# Substitutions in a minibinder against ribonuclease VapC

The surface of the bacterial ribonuclease VapC covered by this binder was a patch of helices and loops, with leucine, methionine, valine and phenylalanine side chains lying among charged residues. The 93-residue minibinder met it with two helices. All structures and binding effects described here were computed, not measured in a laboratory.

Target sequence: MTAWMLDTNIASHVIKGDRPEILKRLATLPMDEIVISSITEGELLYGLAKRGYPKALSERVRQFLLRVDVLPWDHDVTRTYGDLRAACEAKGTILAPLDMMIAAHAVATAATLVTRDKAFARISEPLKVDDWTGGRS

Starting binder sequence: LSGMTKRELRDYYKERKEQLKYRLIRQPDFLEFFGMVAEDLKAEDPNSGNYLELNRIYLQMKADHPNNKAETIAEIKELAKLIKELEEQIAAE

A model of the two together, with the target as the first chain:
Amino acid sequence: MTAWMLDTNIASHVIKGDRPEILKRLATLPMDEIVISSITEGELLYGLAKRGYPKALSERVRQFLLRVDVLPWDHDVTRTYGDLRAACEAKGTILAPLDMMIAAHAVATAATLVTRDKAFARISEPLKVDDWTGGRS
Amino acid sequence: LSGMTKRELRDYYKERKEQLKYRLIRQPDFLEFFGMVAEDLKAEDPNSGNYLELNRIYLQMKADHPNNKAETIAEIKELAKLIKELEEQIAAE
Repeated sequence: MTAWMLDTNIASHVIKGDRPEILKRLATLPMDEIVISSITEGELLYGLAKRGYPKALSERVRQFLLRVDVLPWDHDVTRTYGDLRAACEAKGTILAPLDMMIAAHAVATAATLVTRDKAFARISEPLKVDDWTGGRS
Repeated sequence: LSGMTKRELRDYYKERKEQLKYRLIRQPDFLEFFGMVAEDLKAEDPNSGNYLELNRIYLQMKADHPNNKAETIAEIKELAKLIKELEEQIAAE
């Protein structure tokens, strides 16, 4: 079974509805194939916290989180994280720390990471990436 | 398919059937979520390009849902039949 892990930016677009092409692609997929890392969950909740928990946005985030599979970032990811981070550093590939954790999570769960960020594409094997926007801004 | 024992094939069909059952249960929730986003965007600006396009996607999902549901139910029924046939063959061994 193929799983699609949404990065934080893609999940935010789904919640806001501000990039309909992402939702169009999402509509073609079985919902049980859509996952996010608990790291992305934390980032979404941080986004609410820094905005003071606006009522409408908070409800959308809550409803989104009830429907997708939130995978825990736990001990089962840690070896993959260490190996992936070391390999990236050896190649000179730079990722923000939370992005590195999310990339490792996608690898550890054999998911394809859905992202617009070209930095993830530079990691290459074993990370699989897909850009559902086709590069459009 | 080729090379599978009867037990392996039965287990494959059982796993596939369970996947389809979860898809059937979860599809209404996803449709509901898109409807909620579309309503919120409409309340913000009913003429926005984002609302108009998202609503078009939502209406298409809504129109497709009965056909997709019927196809999924039919496949679940066929898998249940195949599983029953394999279990009878295994029990006769």

Each mutant was made from, and compared with, the reference, meaning the highest-ranked design up to that point. The starting binder was the first reference.

## D29L

Binder Asp29, in helix 1, lay against target Arg67 and hydrogen-bonded to it through the backbone. With leucine here, the mutant ranked far higher and became the reference. Both contacts persisted, while binder Gln19 gained a hydrogen bond and binder Arg23 a salt bridge to target Asp32. Leucine suits a helix better than aspartate does, so it may have steadied this stretch.

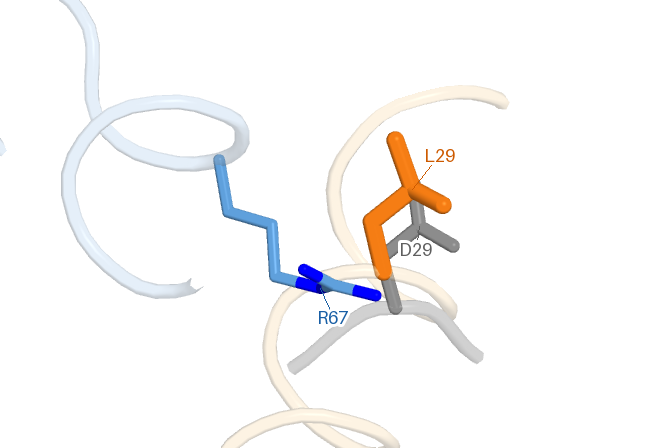
D29L beside target Arg67, with the old side chain gray, the new one orange and the target blue. Throughout, dashed lines are the polar contacts of just the one model drawn; the text follows the consensus of the predictions, so the two can differ.

## R26E

Binder Arg26, in helix 1, formed a salt bridge with target Asp69 and hydrogen bonds to the backbone of target Arg67 and Val68. Glutamate was predicted to impair binding severely. It touched only target Met31, probably because a carboxylate can neither pair with aspartate nor donate hydrogen bonds to backbone carbonyls.

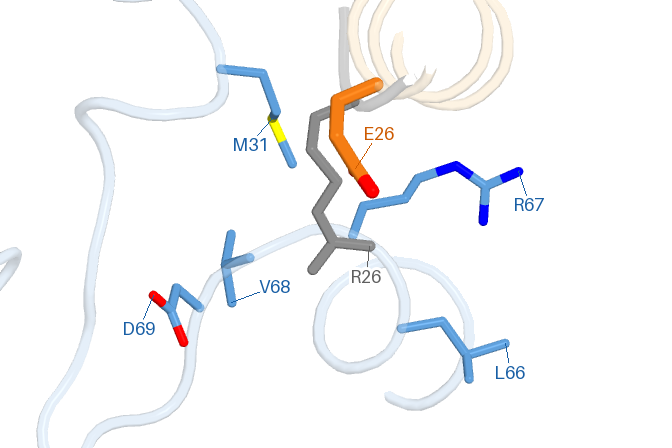
R26E with target Met31, Arg67, Val68 and Asp69.

## M36S

Serine replaced binder Met36, a helix 1 residue resting on target Gln63. The predicted effect was negative. Ser36 merely grazed target Arg60 and was apparently too short to reach Gln63.

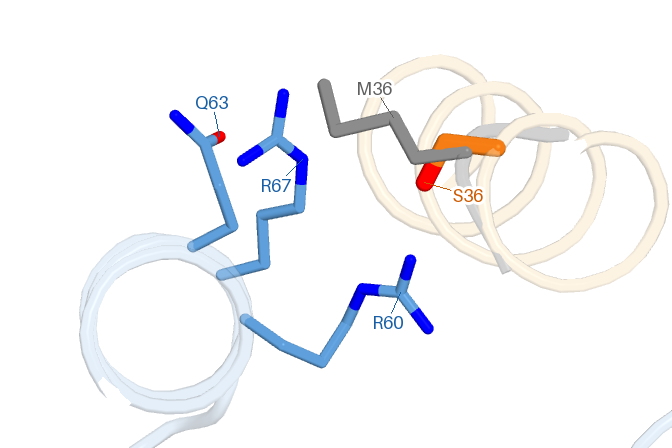
M36S with target Arg60, Gln63 and Arg67.

## D40P

Further along helix 1, binder Asp40 lay against target Arg60 in a salt bridge. The proline mutant ranked lower. Pro40 hardly reached the arginine and had no charge to offer it. Lacking an amide hydrogen, it may also have disturbed the helix.

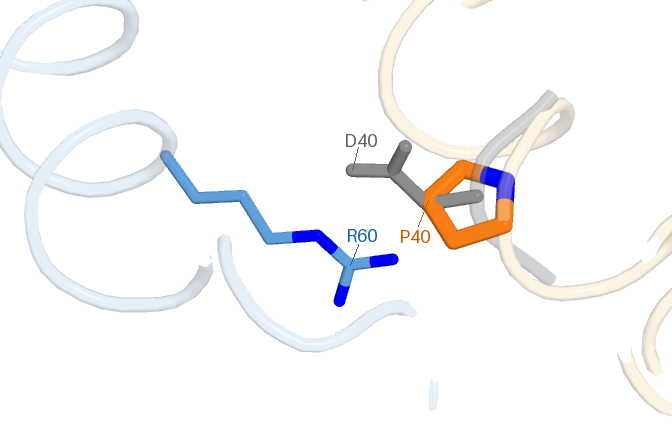
D40P beside target Arg60.

## M61Y

In helix 2, binder Met61 contacted target Leu23 and Ala27. Substitution with tyrosine was expected to reduce affinity. Tyr61 kept only Ala27, and binder Ile57 also lost contact with Leu23. A rigid ring may have fitted this nonpolar spot less well than flexible methionine.

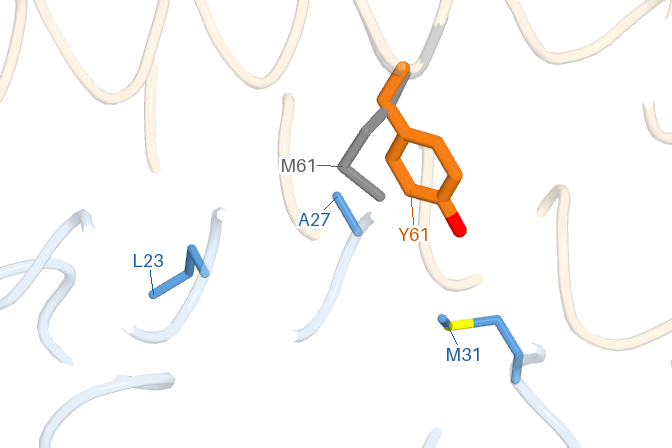
M61Y with target Leu23, Ala27 and Met31.

## E53F

Binder Glu53, which leaned on target Pro20 from helix 2, was changed to phenylalanine. This mutant ranked far lower. The ring touched both Pro20 and target Lys24, but binder Ile57 lost target Pro20 and Leu23, and binder Leu54 lost target Gly17. The added contact seems to have come at the expense of neighbouring packing.

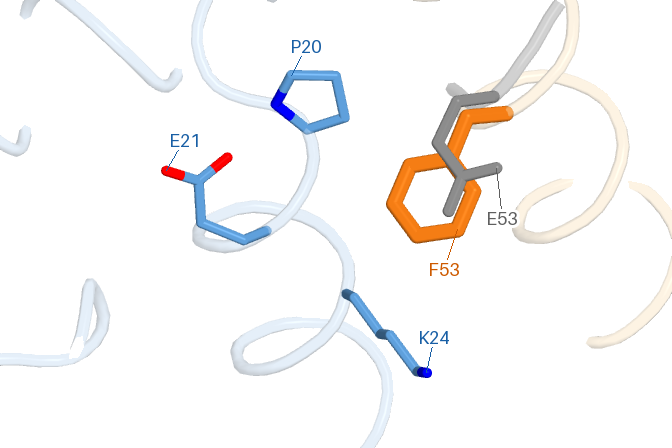
E53F with target Pro20, Glu21 and Lys24.

## F30V

Valine took the place of binder Phe30, a helix 1 residue touching target Met31. The predicted effect was strongly negative. Val30 still reached Met31, but binder Gln27 lost its hold on that residue, and binder Gln19 lost its hydrogen bond to target Asp32. Valine branches close to the backbone and is relatively unfavorable in helices, which might have shifted these neighbours.

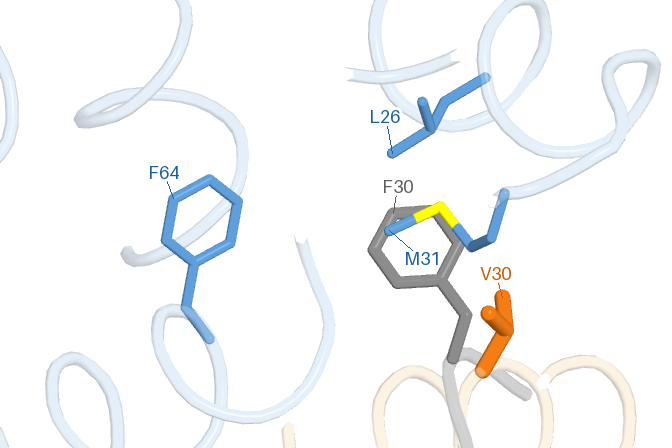
F30V with target Leu26, Met31 and Phe64.

## F33Y

Binder Phe33, in helix 1, nestled among target Ile15, Arg60, Gln63, Phe64 and Arg67. Tyrosine, which adds just a hydroxyl, was predicted to impair binding. It hydrogen-bonded to the backbone of Arg60 but no longer touched Ile15. The new bond probably did not repay the cost of placing a polar group in largely nonpolar surroundings.

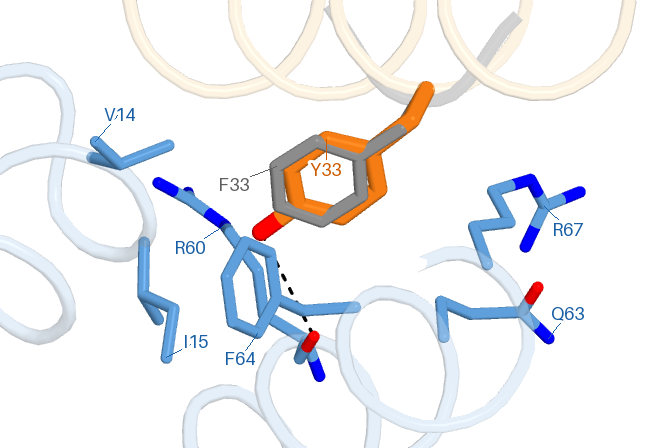
F33Y with target Ile15, Arg60, Gln63, Phe64 and Arg67.

## Q27W

Binder Gln27, in helix 1, touched target Met31 and hydrogen-bonded to its backbone. With tryptophan in its place, the design ranked lower. The ring stayed against Met31 without the hydrogen bond, and the bond from binder Gln19 to target Asp32 also disappeared. Packing alone apparently could not replace the glutamine amide.

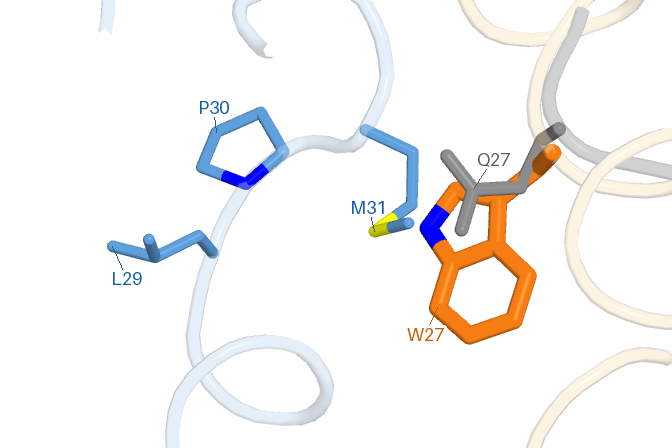
Q27W with target Leu29, Pro30 and Met31.

## I57F

Phenylalanine replaced binder Ile57, through which helix 2 met target Pro20, Leu23 and Lys24. The substitution was expected to reduce affinity greatly. The mutant could not be placed reliably on the target, so its contacts were unknown. One possibility is that the ring was too bulky for the space isoleucine had filled.

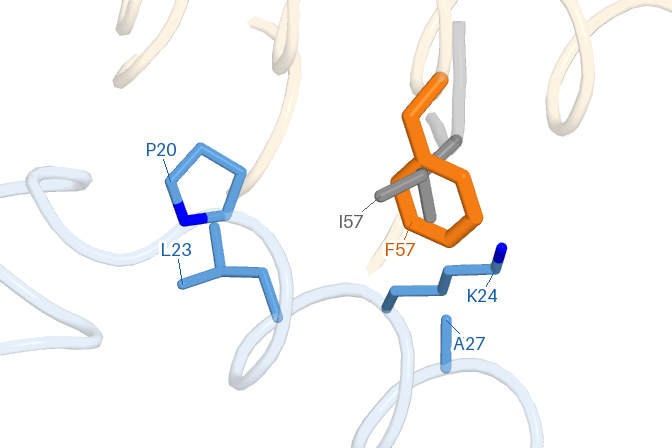
I57F with target Pro20, Leu23, Lys24 and Ala27.

## R26K

Binder Arg26, still bonded to target Asp69 and the backbone of target Arg67 and Val68, was changed to lysine. This was predicted to improve binding, and D29L/R26K became the reference. Lys26 gave up the Val68 bond, kept the other two and settled against target Met31 and Asp32. Binder Arg23 also gained a salt bridge to target Glu33. Taken with R26E, this suggested that the site needed a positive charge and accommodated the slimmer lysine more easily.

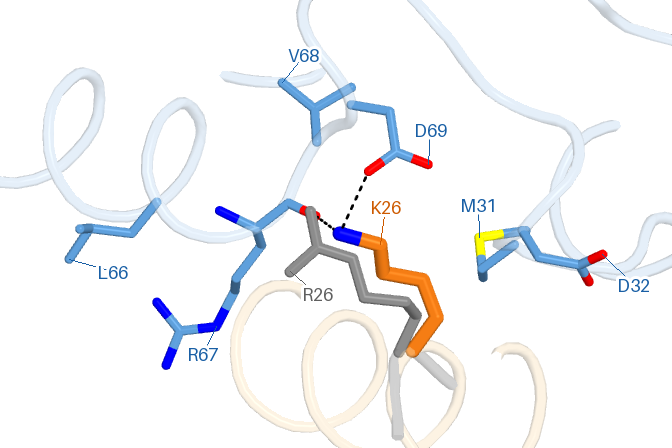
R26K with target Met31, Asp32, Arg67, Val68 and Asp69.

## F33T

In this reference, binder Phe33 contacted target Ile15, Gln63, Phe64 and Arg67. The threonine mutant ranked far lower. No dependable model of the complex emerged, but a small polar side chain would probably leave much of the ring's space empty.

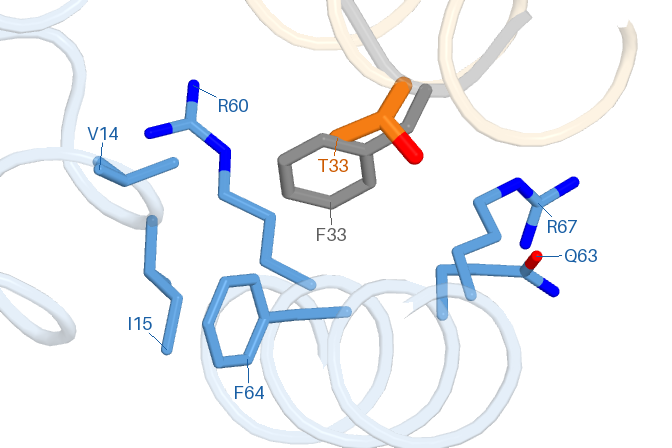
F33T with target Ile15, Gln63, Phe64 and Arg67.

## F33K

Lysine was also tried in place of binder Phe33, amid target Ile15, Gln63, Phe64 and Arg67. The predicted effect was large and negative, and the binder's position was again uncertain. Lysine would bring a positive charge into a nonpolar site bordered by arginines, a likely mismatch on both counts.

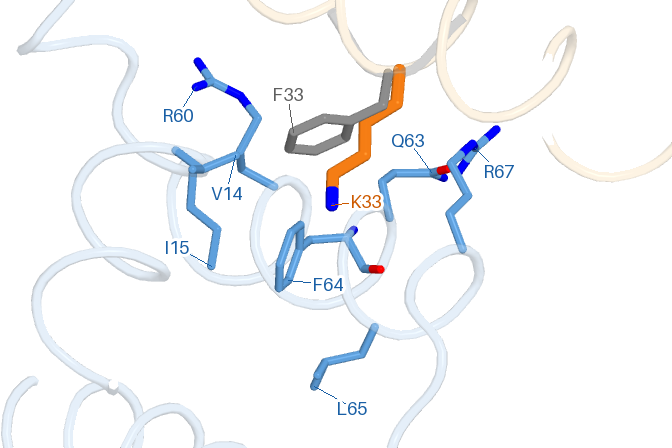
F33K laid onto the earlier design's pose, with target Ile15, Arg60, Gln63, Phe64 and Arg67.

## L54Y

Binder Leu54, in helix 2, lay against target Gly17 and Leu23. Tyrosine was expected to enhance affinity, making D29L/R26K/L54Y the reference. Tyr54 kept both partners. Binder Asn50 gained a hydrogen bond to the Gly17 backbone and binder Phe34 reached target Met31, although binder Phe33 lost target Ile15 and binder Leu41 lost Gly17. Glycine has no side chain, which may have left room for a ring and allowed a better overall fit.

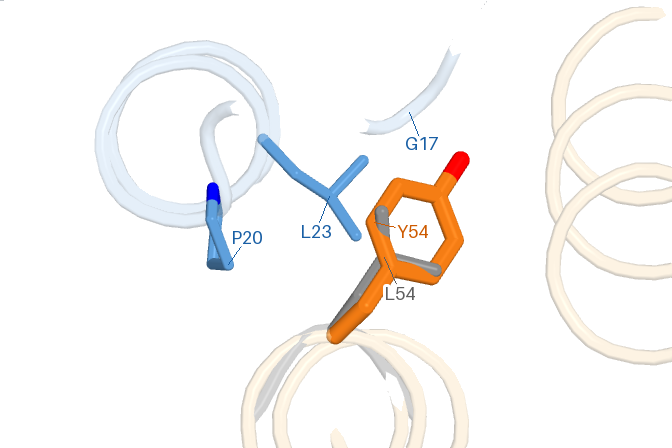
L54Y with target Gly17, Pro20 and Leu23.

## L29K

Lysine replaced binder Leu29, which touched target Arg67 and made a backbone hydrogen bond to it. Predicted binding was essentially unchanged, and leucine was retained. Lys29 made the same contacts. Since lysine and leucine both favor helices, the earlier gain probably owed more to removing aspartate than to adding a hydrophobic group.

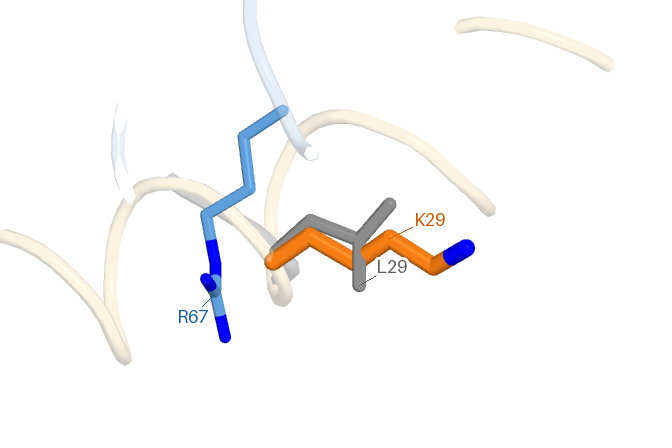
L29K beside target Arg67.

## Q27F

Binder Gln27 now touched target Pro30 as well as Met31, with its hydrogen bond to the Met31 backbone intact. Phenylalanine here was predicted to impair binding greatly. It kept only the packing against Met31, and binder Arg23 lost its salt bridge to target Glu33. Both aromatic substitutions at this position thus pointed to the value of the glutamine's hydrogen bond, though their bulk may also have mattered.

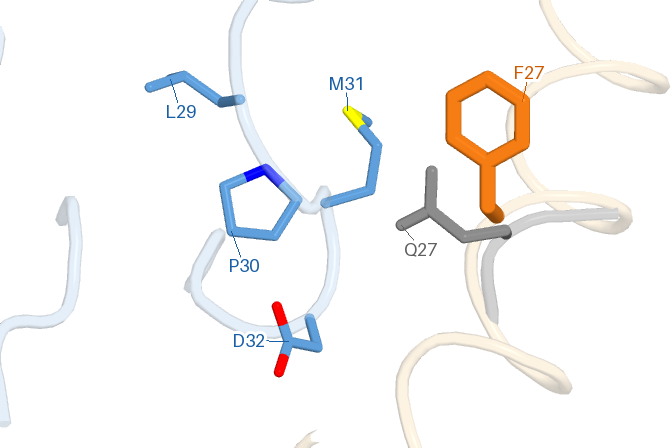
Q27F with target Leu29, Pro30, Met31 and Asp32.

## A63E

Binder Ala63, in helix 2, had no consistent contact with the target. The glutamate mutant ranked about level with the reference and was not carried forward. Glu63 found no lasting partner either, which probably explains why its charge mattered so little.

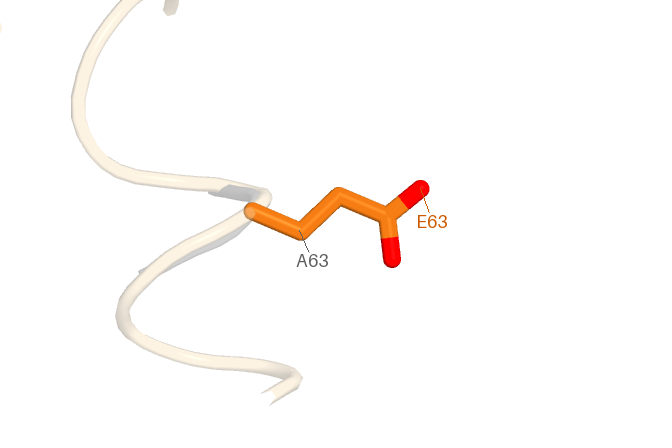
A63E, with no target residue near enough to be drawn.

## F30A

Alanine replaced binder Phe30, which in this reference contacted target Met31, Arg67 and Val68. The predicted effect was roughly neutral, and phenylalanine stayed. Ala30 touched only Met31, so the ring appeared dispensable. The contacts at this position do not explain why alanine was tolerated when valine was not. Alanine's preference for helices might, although the two mutants came from different references.

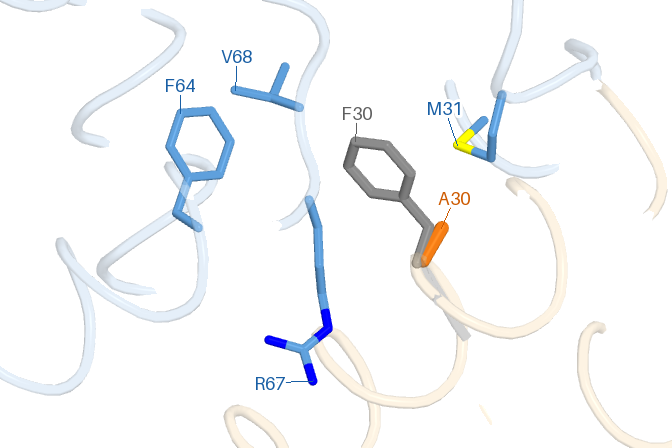
F30A with target Met31, Phe64, Arg67 and Val68.

## D29L/R26K/L54Y

The best design overall carried D29L/R26K/L54Y. It ranked far higher than the starting binder, and its interface was predicted with confidence.

Final binder sequence: LSGMTKRELRDYYKERKEQLKYRLIKQPLFLEFFGMVAEDLKAEDPNSGNYLEYNRIYLQMKADHPNNKAETIAEIKELAKLIKELEEQIAAE

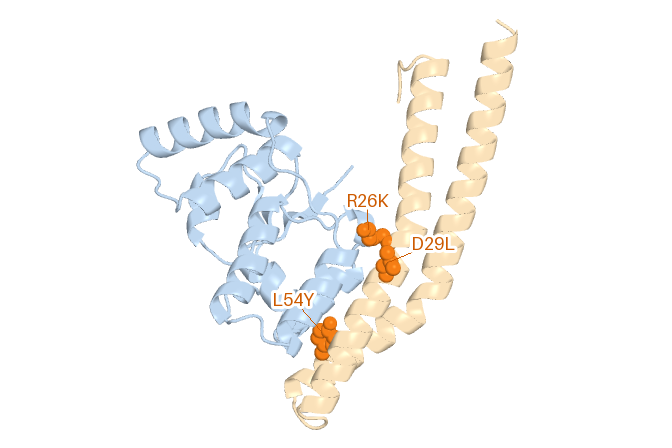
The final complex, with the target pale blue, the binder pale orange and the side chains changed by D29L/R26K/L54Y as orange spheres.

## What VapC wants from a binder

On binder helix 1, the predictions favored phenylalanine at position 33, against target Gln63, Phe64 and Arg67, and methionine over serine at 36. They also favored specific polar partners: a positive charge at 26, preferably lysine, for target Asp69, glutamine at 27 for the backbone of target Met31, and aspartate at 40 for target Arg60. Helix-friendly residues suited positions 29 (leucine or lysine) and 30 (phenylalanine or alanine).

On helix 2, the predictions favored tyrosine at 54, isoleucine at 57 and methionine at 61, all gathered around target Leu23, with glutamate at 53 beside target Pro20. Position 63 made little difference.

The predictions argued against aromatic rings at binder positions 27, 53, 57 and 61, acidic residues at 26 and 29, polar or charged side chains at 33, valine at 30 and proline at 40.